# Mutations in a minibinder against a Kribbella DUF3574 domain-containing protein

Target sequence: MKQLGKIGATAALMMTAVAAPAAVALQQDDGPKLAGETWVRTELFFGTDRPGPDVTEYQFSRFVNDTVTPRFPDGLTVLSGNGQWKSDGKIVRERSKLVIILYPADGAAGSGKKIEEIRSAYEKQFQQESVLRTDSTEQVSF

Starting minibinder: MRLTPEETAERLARLWEAAGFEVLSMKYEIPEEDGRVYVDAYFELRKDGEVYNLNSSEELPAQ

Co-folded model of the target and the binder:
């Protein structure tokens, strides 16, 4: 008798993302498969605080223009936000930027490499420990 | 009076020093983009025995 492994990992991540997987599953019930329209939605969360002067709006804009746009020229969205998390028993807050990128699922390995290059470049250039990345699949119509 | 580009770069250096870094060297450029002028300052910094090459930028005000 083979026993299935159980993964009991609990991560306390404050994400109030739209429940896209459930909505996608409901929309895909019993319907025919749609031709070639599955895309990946990647969200990158950029912090701006660091030991020295914070990352300014100008510096972030230049980072997008120099590093993100050349990798994803077909489109991206930048939103401004306020991030917070618990560190050493305190709530830490900073300005944040959210970059949303959509790319075809059948090219995801190449696009995923570009995403990792963006994360690595920001972490090095602005002394950030990590750029948070989330991925979901979407059905996309133009 | 507004700071000169050199004075702006030196102020950025002092901010790095206030954050606990030793400034080993500094250079800066004065790029122009869309009619706006900036100081792009590049620092070689030391903290806790490690060396970093980091940049800070600031817009220069118009005349």
């Amino acid at each position: 008798m083979k026993q299935l492994g159980k993964i009991g990992a609990t991560a306390a991540l404050m994400m109030t993302a739209v429940a896209a997987p459930a909505a996608v599953a409901l929309q895909q019930d019993d319907g025919p498969k749609l031709a070639g329209e599955t895309w990946v939605r990647t969200e990158l969360f950029f912090g701006t605080d660091r030991p020295g002067p914070d990352v300014t709006e100008y510096q972030f804009s230049r980072f997008v223009n120099d590093t993100v746009t050349p990798r994803f020229p077909d489109g991206l969205t930048v939103l401004s936000g306020n991030g917070q998390w618990k560190s050493d028993g305190k709530i830490v807050r900073e300005r944040s930027k959210l970059v949303i990128i959509l790319y075809p699922a059948d090219g995801a390995a190449g696009s995923g490499k570009k995403i990792e290059e963006i994360r690595s470049a920001y972490e090095k250039q602005f002394q950030q420990e990590s750029v948070l990345r989330t991925d979901s699949t979407e059905q996309v119509s133009f | 009076m507004r700071l000169t580009p050199e004075e702006t770069a030196e102020r950025l250096a002092r901010l790095w020093e206030a954050a606990g870094f030793e400034v080993l060297s500094m250079k800066y450029e004065i790029p122009e983009e869309d009619g706006r002028v900036y100081v792009d300052a590049y620092f070689e910094l030391r903290k806790d025995g490690e060396v970093y090459n980091l940049n800070s930028s600031e817009e220069l005000p118009a005349q």

The site on the target, a DUF3574 domain-containing protein from Kribbella, comprises loop residues R50, P51, G52, P53, T56 and Q127 and helical residues E57, Y58, Q59, S61, R62, N65 and Q125. The starting design, which is the initial running best, meets it mainly through helix 1 and strands 2 and 3. All structures and binding effects are computed, not measured. Every mutation is in the binder.

## L15F

In the presence of L15F, predicted binding appears diminished. L15, in helix 1, rests on target P53, whereas the F15 variant cannot be placed reliably on the target. The rigid aromatic ring may fit poorly beside this proline. L15 stays.

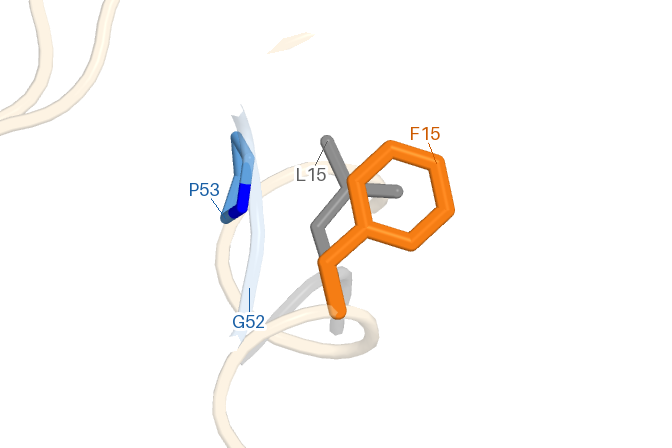
L15F near target G52 and P53, with the old side chain gray, the new one orange and target residues blue. The close-ups each come from a single predicted structure, whose polar contacts are dashed; the text follows the consensus of the predictions, so the two can differ.

## Y38W

After Y38W, the binder is predicted to hold the target much more tightly than the running best does. Y38, on strand 2, contacts only target Y58, while W38 spans target T56, E57 and Y58. The broader indole probably covers this surface more fully. Binder P31 and E33 also gain contact with target Y58, and binder A19 with target P51, although binder S57 leaves Y58. Y38W is carried forward.

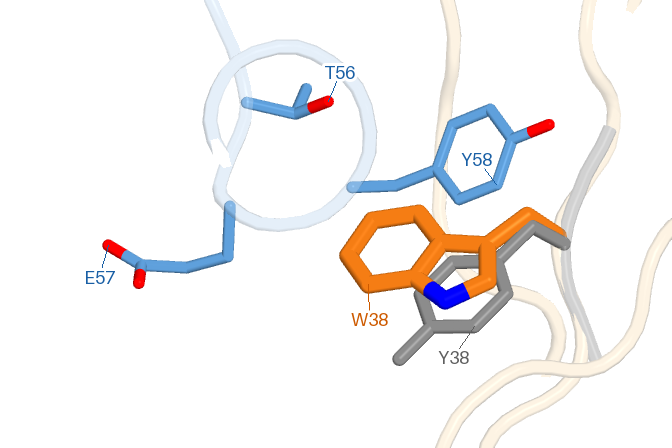
Y38W with target T56, E57 and Y58, the old binder superposed on the new pose.

## L15Q, P31V and S56A

L15Q, P31V and S56A are evaluated together, and the computed verdict is a gain. Each position keeps its partner: Q15 in helix 1 and A56 on strand 3 touch target P53, and V31 on strand 1 touches target Y58. Binder D40 gains a hydrogen bond to target Y58. Valine favors strands and alanine offers proline a nonpolar neighbor, but no mutation can be credited individually. All three are carried forward.

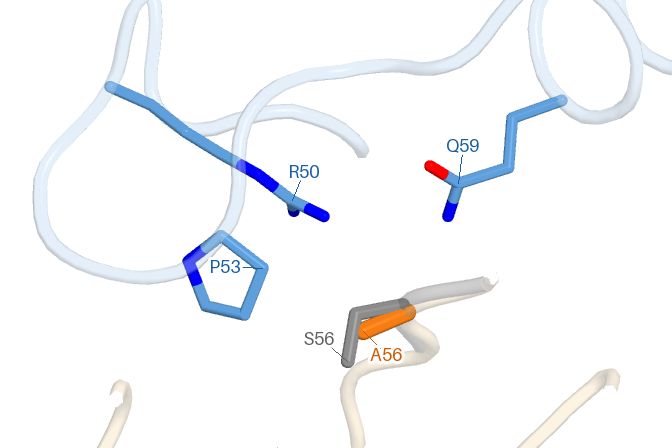
S56A with target R50, P53 and Q59.

## V31P, W38Y and N55P

With V31P, W38Y and N55P present, modelled binding appears greatly diminished. P31 only grazes target Y58, and Y38 gives up target T56 and E57. On strand 3, N55 makes backbone hydrogen bonds to target R50 and Q59; P55 keeps only the former, consistent with proline lacking an amide hydrogen. Binder E33 also loses its hydrogen bond to target S61. New contacts from P55 to target Q125 and F126, and a salt bridge from binder D40 to target R62, do not compensate. The variant is dropped.

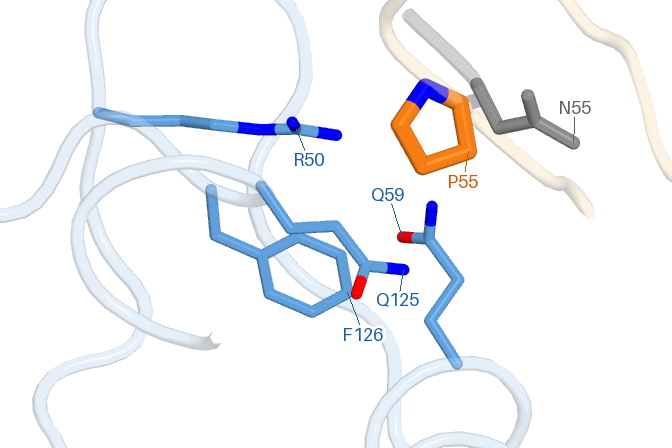
N55P with target R50, Q59, Q125 and F126.

## A56V

After A56V, the binder is expected to hold the target far more loosely than the running best does. A56 lies against target P53, and with valine the bound arrangement becomes uncertain. As serine and alanine both fit here, the branched side chain probably needs more room than is available. A56 stays.

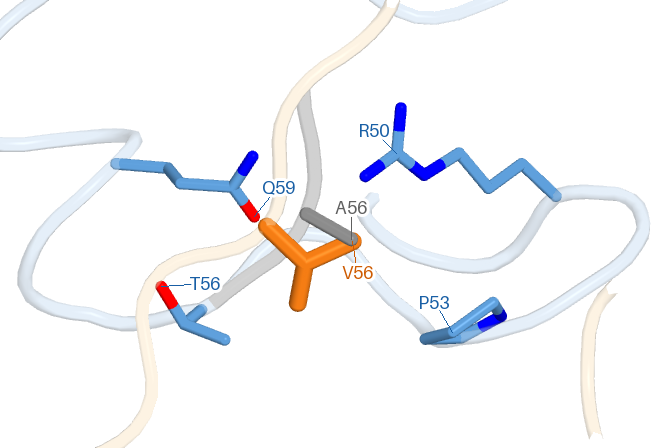
A56V with target R50, P53, T56 and Q59.

## W16H and S57L

For W16H with S57L, the computed verdict is a large loss. W16, in helix 1, covers target R50, G52 and P53, while S57, on strand 3, hydrogen-bonds to target T56 and touches Q59. The variant has no dependable binding geometry. Histidine offers the loop less surface and leucine has no hydroxyl, so either could be responsible. Neither is kept.

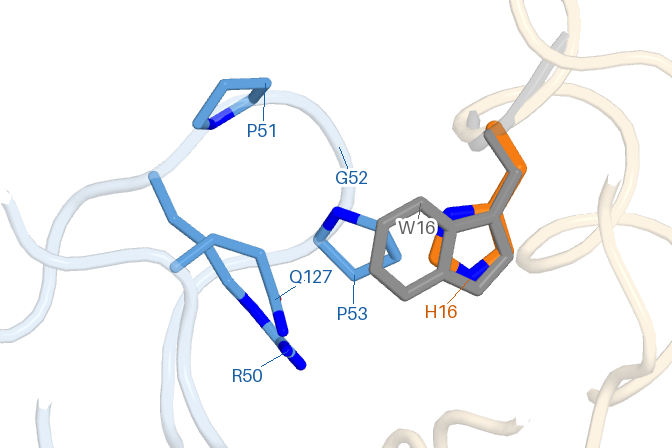
W16H with target R50 to P53 and Q127, the variant superposed on the earlier pose.

## F21Y

In the presence of F21Y, predicted binding appears essentially unaffected. This loop residue touches target P51 in the starting design, but has no persistent contact in the running best. Tyrosine makes none either, so its hydroxyl seems to find no target partner. F21 stays.

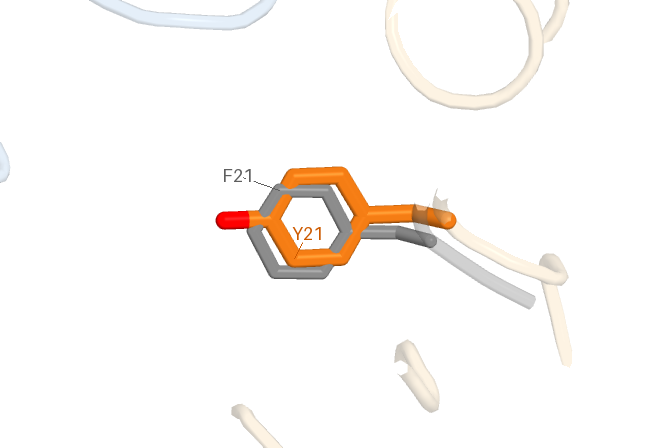
F21Y, with no target residue close enough to be drawn.

## R36Y, D40T and S57F

After R36Y, D40T and S57F, the modelled hold on the target is much looser than that of the running best. Beforehand, on strand 2, R36 brushes target E57 and D40 hydrogen-bonds to target Y58, while S57 bonds to target T56. The variant is not placed with confidence. Removing the carboxylate and replacing serine with a bulky ring could each disrupt this polar patch. The set is discarded.

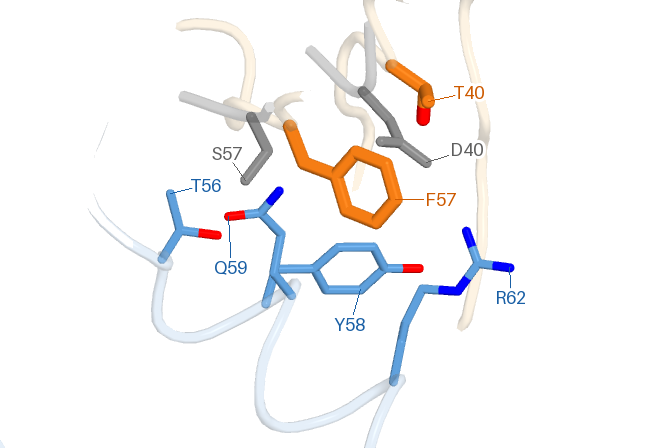
S57F and D40T with target T56, Y58, Q59 and R62.

## L12Y, W16L and A56T

Evaluating L12Y, W16L and A56T gives a large predicted loss. L12 and W16 in helix 1, together with A56, surround target P53, and the variant yields no trustworthy complex. Threonine is branched like valine and may crowd position 56 similarly, though the lost indole or the larger residue 12 could also contribute. None is retained.

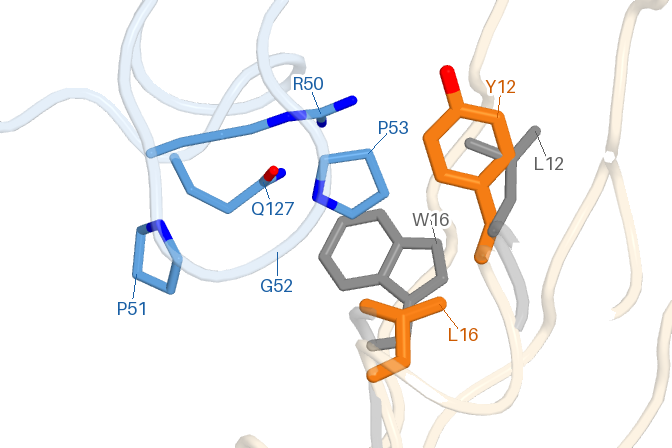
W16L and L12Y with target R50 to P53 and Q127, the variant superposed on the earlier pose.

## V31L and L54F

In the presence of V31L and L54F, computed binding appears sharply diminished. V31 normally meets target Y58, and L54, on strand 3, meets target Q127. With both enlarged, the binder's placement is unresolved. Crowding is plausible, but the contacts do not show where. The running best stands.

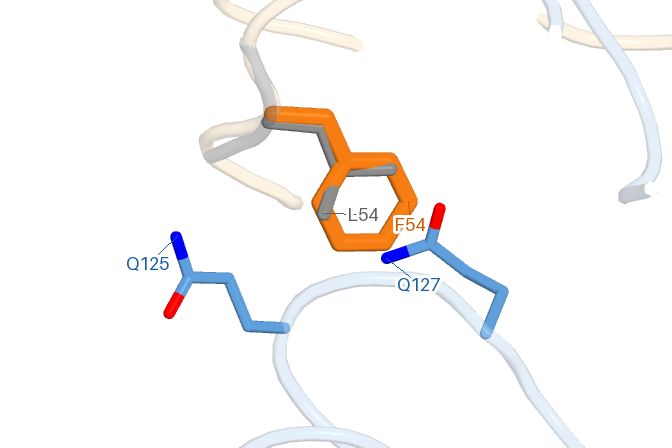
L54F with target Q125 and Q127.

## L12N and E33K

After L12N and E33K, the binder is predicted to hold on far more loosely than the running best does. L12 provides a nonpolar contact to target P53, and E33, on strand 1, touches target Y58 and hydrogen-bonds to S61. No reliable bound geometry remains. Asparagine makes the proline's surroundings more polar, and lysine puts positive charge near target R62; either may be unfavorable. Both are dropped.

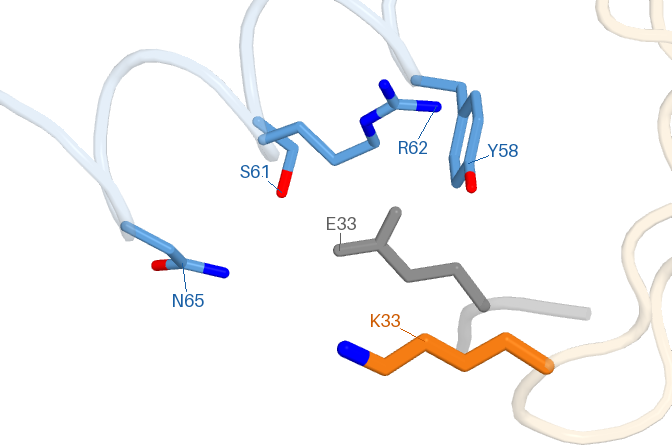
E33K with target Y58, S61, R62 and N65.

## R36S, D40E and S57N

The computed verdict on R36S, D40E and S57N is a large loss. S36 gives up a marginal contact with target E57. The longer E40 loses the hydrogen bond to target Y58 and only skims Y58 and R62. N57 keeps the bond to target T56 and adds packing against T56 and Y58. Binder W16 gains target P51, but binder W38 loses target E57. The weakened contacts along strand 2 may outweigh the additions. The variant is not kept.

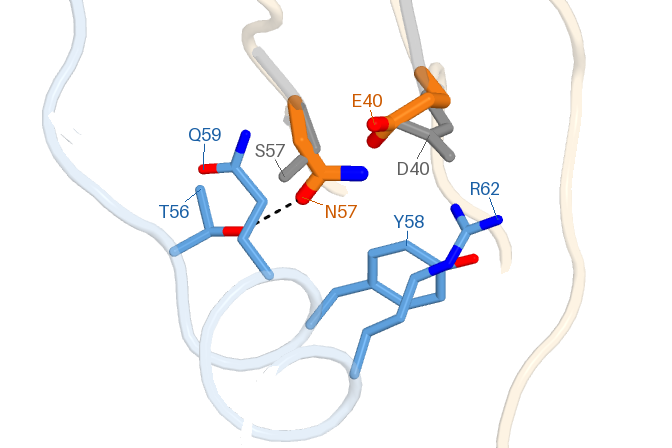
S57N and D40E with target T56, Y58, Q59 and R62.

## E33D and S57D

With E33D and S57D present, predicted binding appears strongly diminished. The shorter D33 still touches target Y58 but no longer bonds to S61. D57 keeps the bond to target T56 and adds packing against T56 and Y58, while binder W38 loses target T56 and E57. Binder D40 trades its hydrogen bond with target Y58 for a salt bridge with R62, and binder W16 gains target P51. A larger residue 57 may displace W38, although its effect is not isolated. Neither mutation is kept.

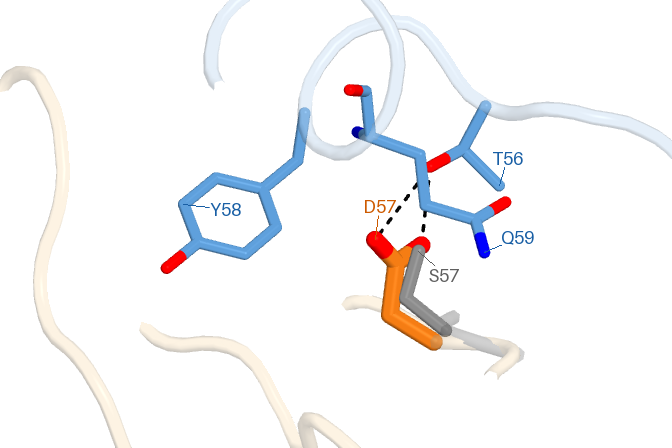
S57D with target T56, Y58 and Q59.

## W16D, W38L and N55Q

After W16D, W38L and N55Q, the expected hold on the target is much looser than that of the running best. The variant replaces the indoles covering target R50, G52 and P53 and target T56 to Y58, and lengthens the residue whose backbone bonds to target R50 and Q59. Its position on the target is uncertain, plausibly because so much aromatic surface is gone. The set is discarded.

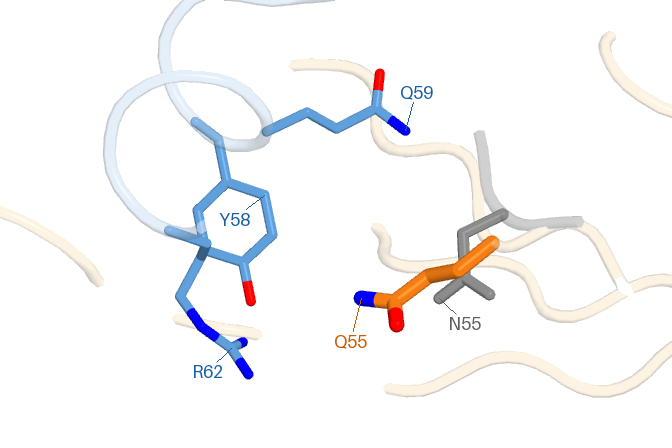
N55Q with target Y58, Q59 and R62, the variant superposed on the earlier pose.

## A19F and N55G

A19F and N55G are evaluated together, and the predicted verdict is a gain. A19, in helix 1, touches only target P51, whereas F19 extends over P51 and G52, a loop surface suited to a flat ring. G55 preserves the backbone hydrogen bonds to target R50 and Q59, which therefore do not need the asparagine side chain. The added coverage may explain the gain, but the two mutations are not separated. Both are carried forward.

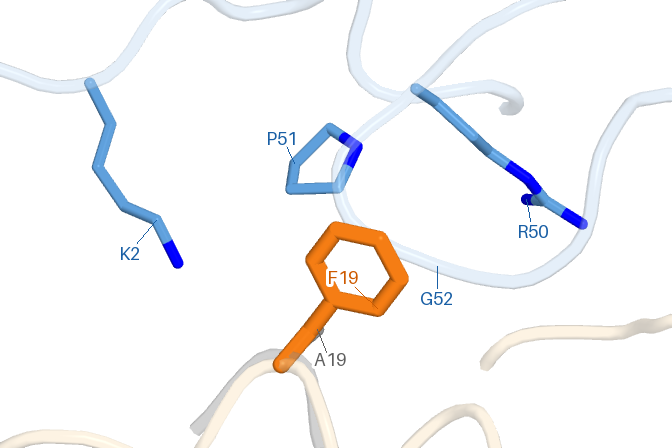
A19F with target K2, R50, P51 and G52.

## R36Q

In the presence of R36Q, modelled binding appears about the same. R36 makes only glancing contact with target E57, and Q36 has no lasting partner. Despite the opposite charges of arginine and glutamate, that pairing seems to contribute little. R36 stays.

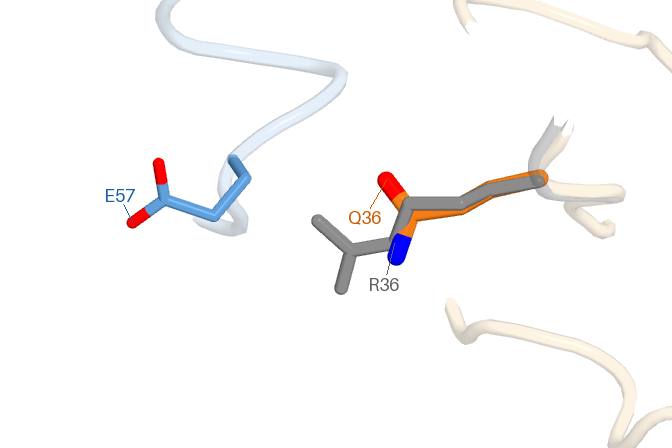
R36Q with target E57.

## L12P, Q15F and S57D

After L12P, Q15F and S57D, the binder is predicted to hold the target far more loosely than the running best does. L12 and Q15 contact target P53 and S57 bonds to target T56, but the variant has no dependable placement. Proline may distort helix 1, and both F15 and D57 occur in earlier unfavorable variants, so several causes are possible. None is retained.

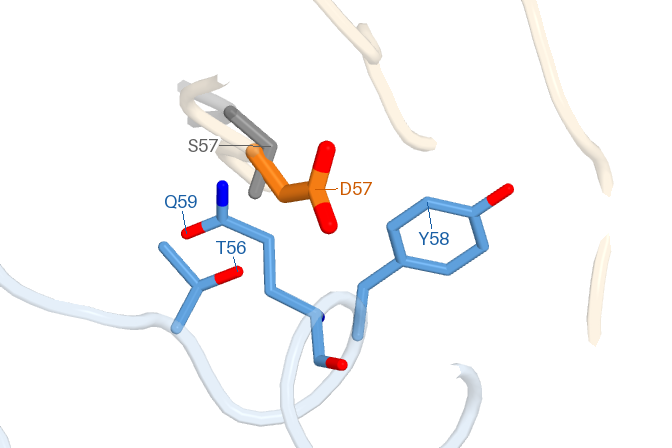
S57D with target T56, Y58 and Q59, the variant superposed on the earlier pose.

## Final design

The best design overall carries L15Q, A19F, P31V, Y38W, N55G and S56A. Its predicted binding is far better than that of the starting design, and its interface is modelled with confidence.

Final sequence: MRLTPEETAERLARQWEAFGFEVLSMKYEIVEEDGRVWVDAYFELRKDGEVYNLGASEELPAQ

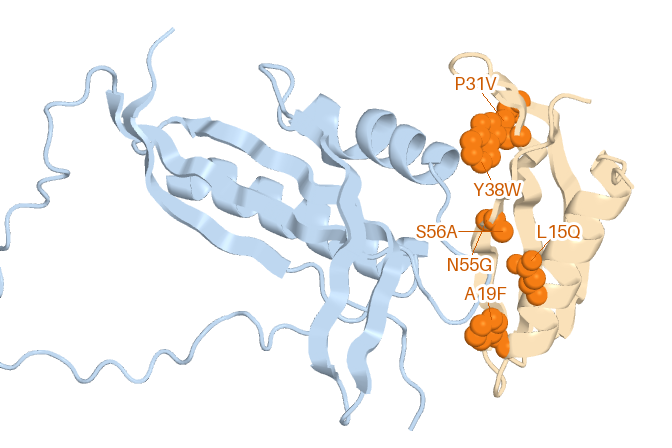
The final complex, with the target pale blue, the binder pale orange and side chains that differ from the start as orange spheres.

## What the target wants from a binder

The predictions favor broad aromatic coverage of two patches. At target T56 to Y58, binder W38 is the clearest single improvement, accompanied by V31 against target Y58. At the target's R50 to P53 loop, the favored arrangement has binder W16 and F19, with L12, Q15 and a small residue 56 around the target's P53.

Between and beside these patches, the favored design keeps a backbone at binder position 55 that bonds to target R50 and Q59, and binder L54 against target Q127. Its side-chain hydrogen bonds join binder S57 to target T56, binder D40 to target Y58 and binder E33 to target S61. Binder positions 21 and 36 appear indifferent to the mild substitutions tested singly.

The predictions argue most directly against phenylalanine at binder position 15 and valine at 56. Replacing either tryptophan, enlarging S57, changing L12, E33 or D40, or placing proline at 55 is also disfavored, though that evidence comes largely from combined mutations. A salt bridge from binder D40 to target R62 does not appear to make up for lost contacts around target Y58.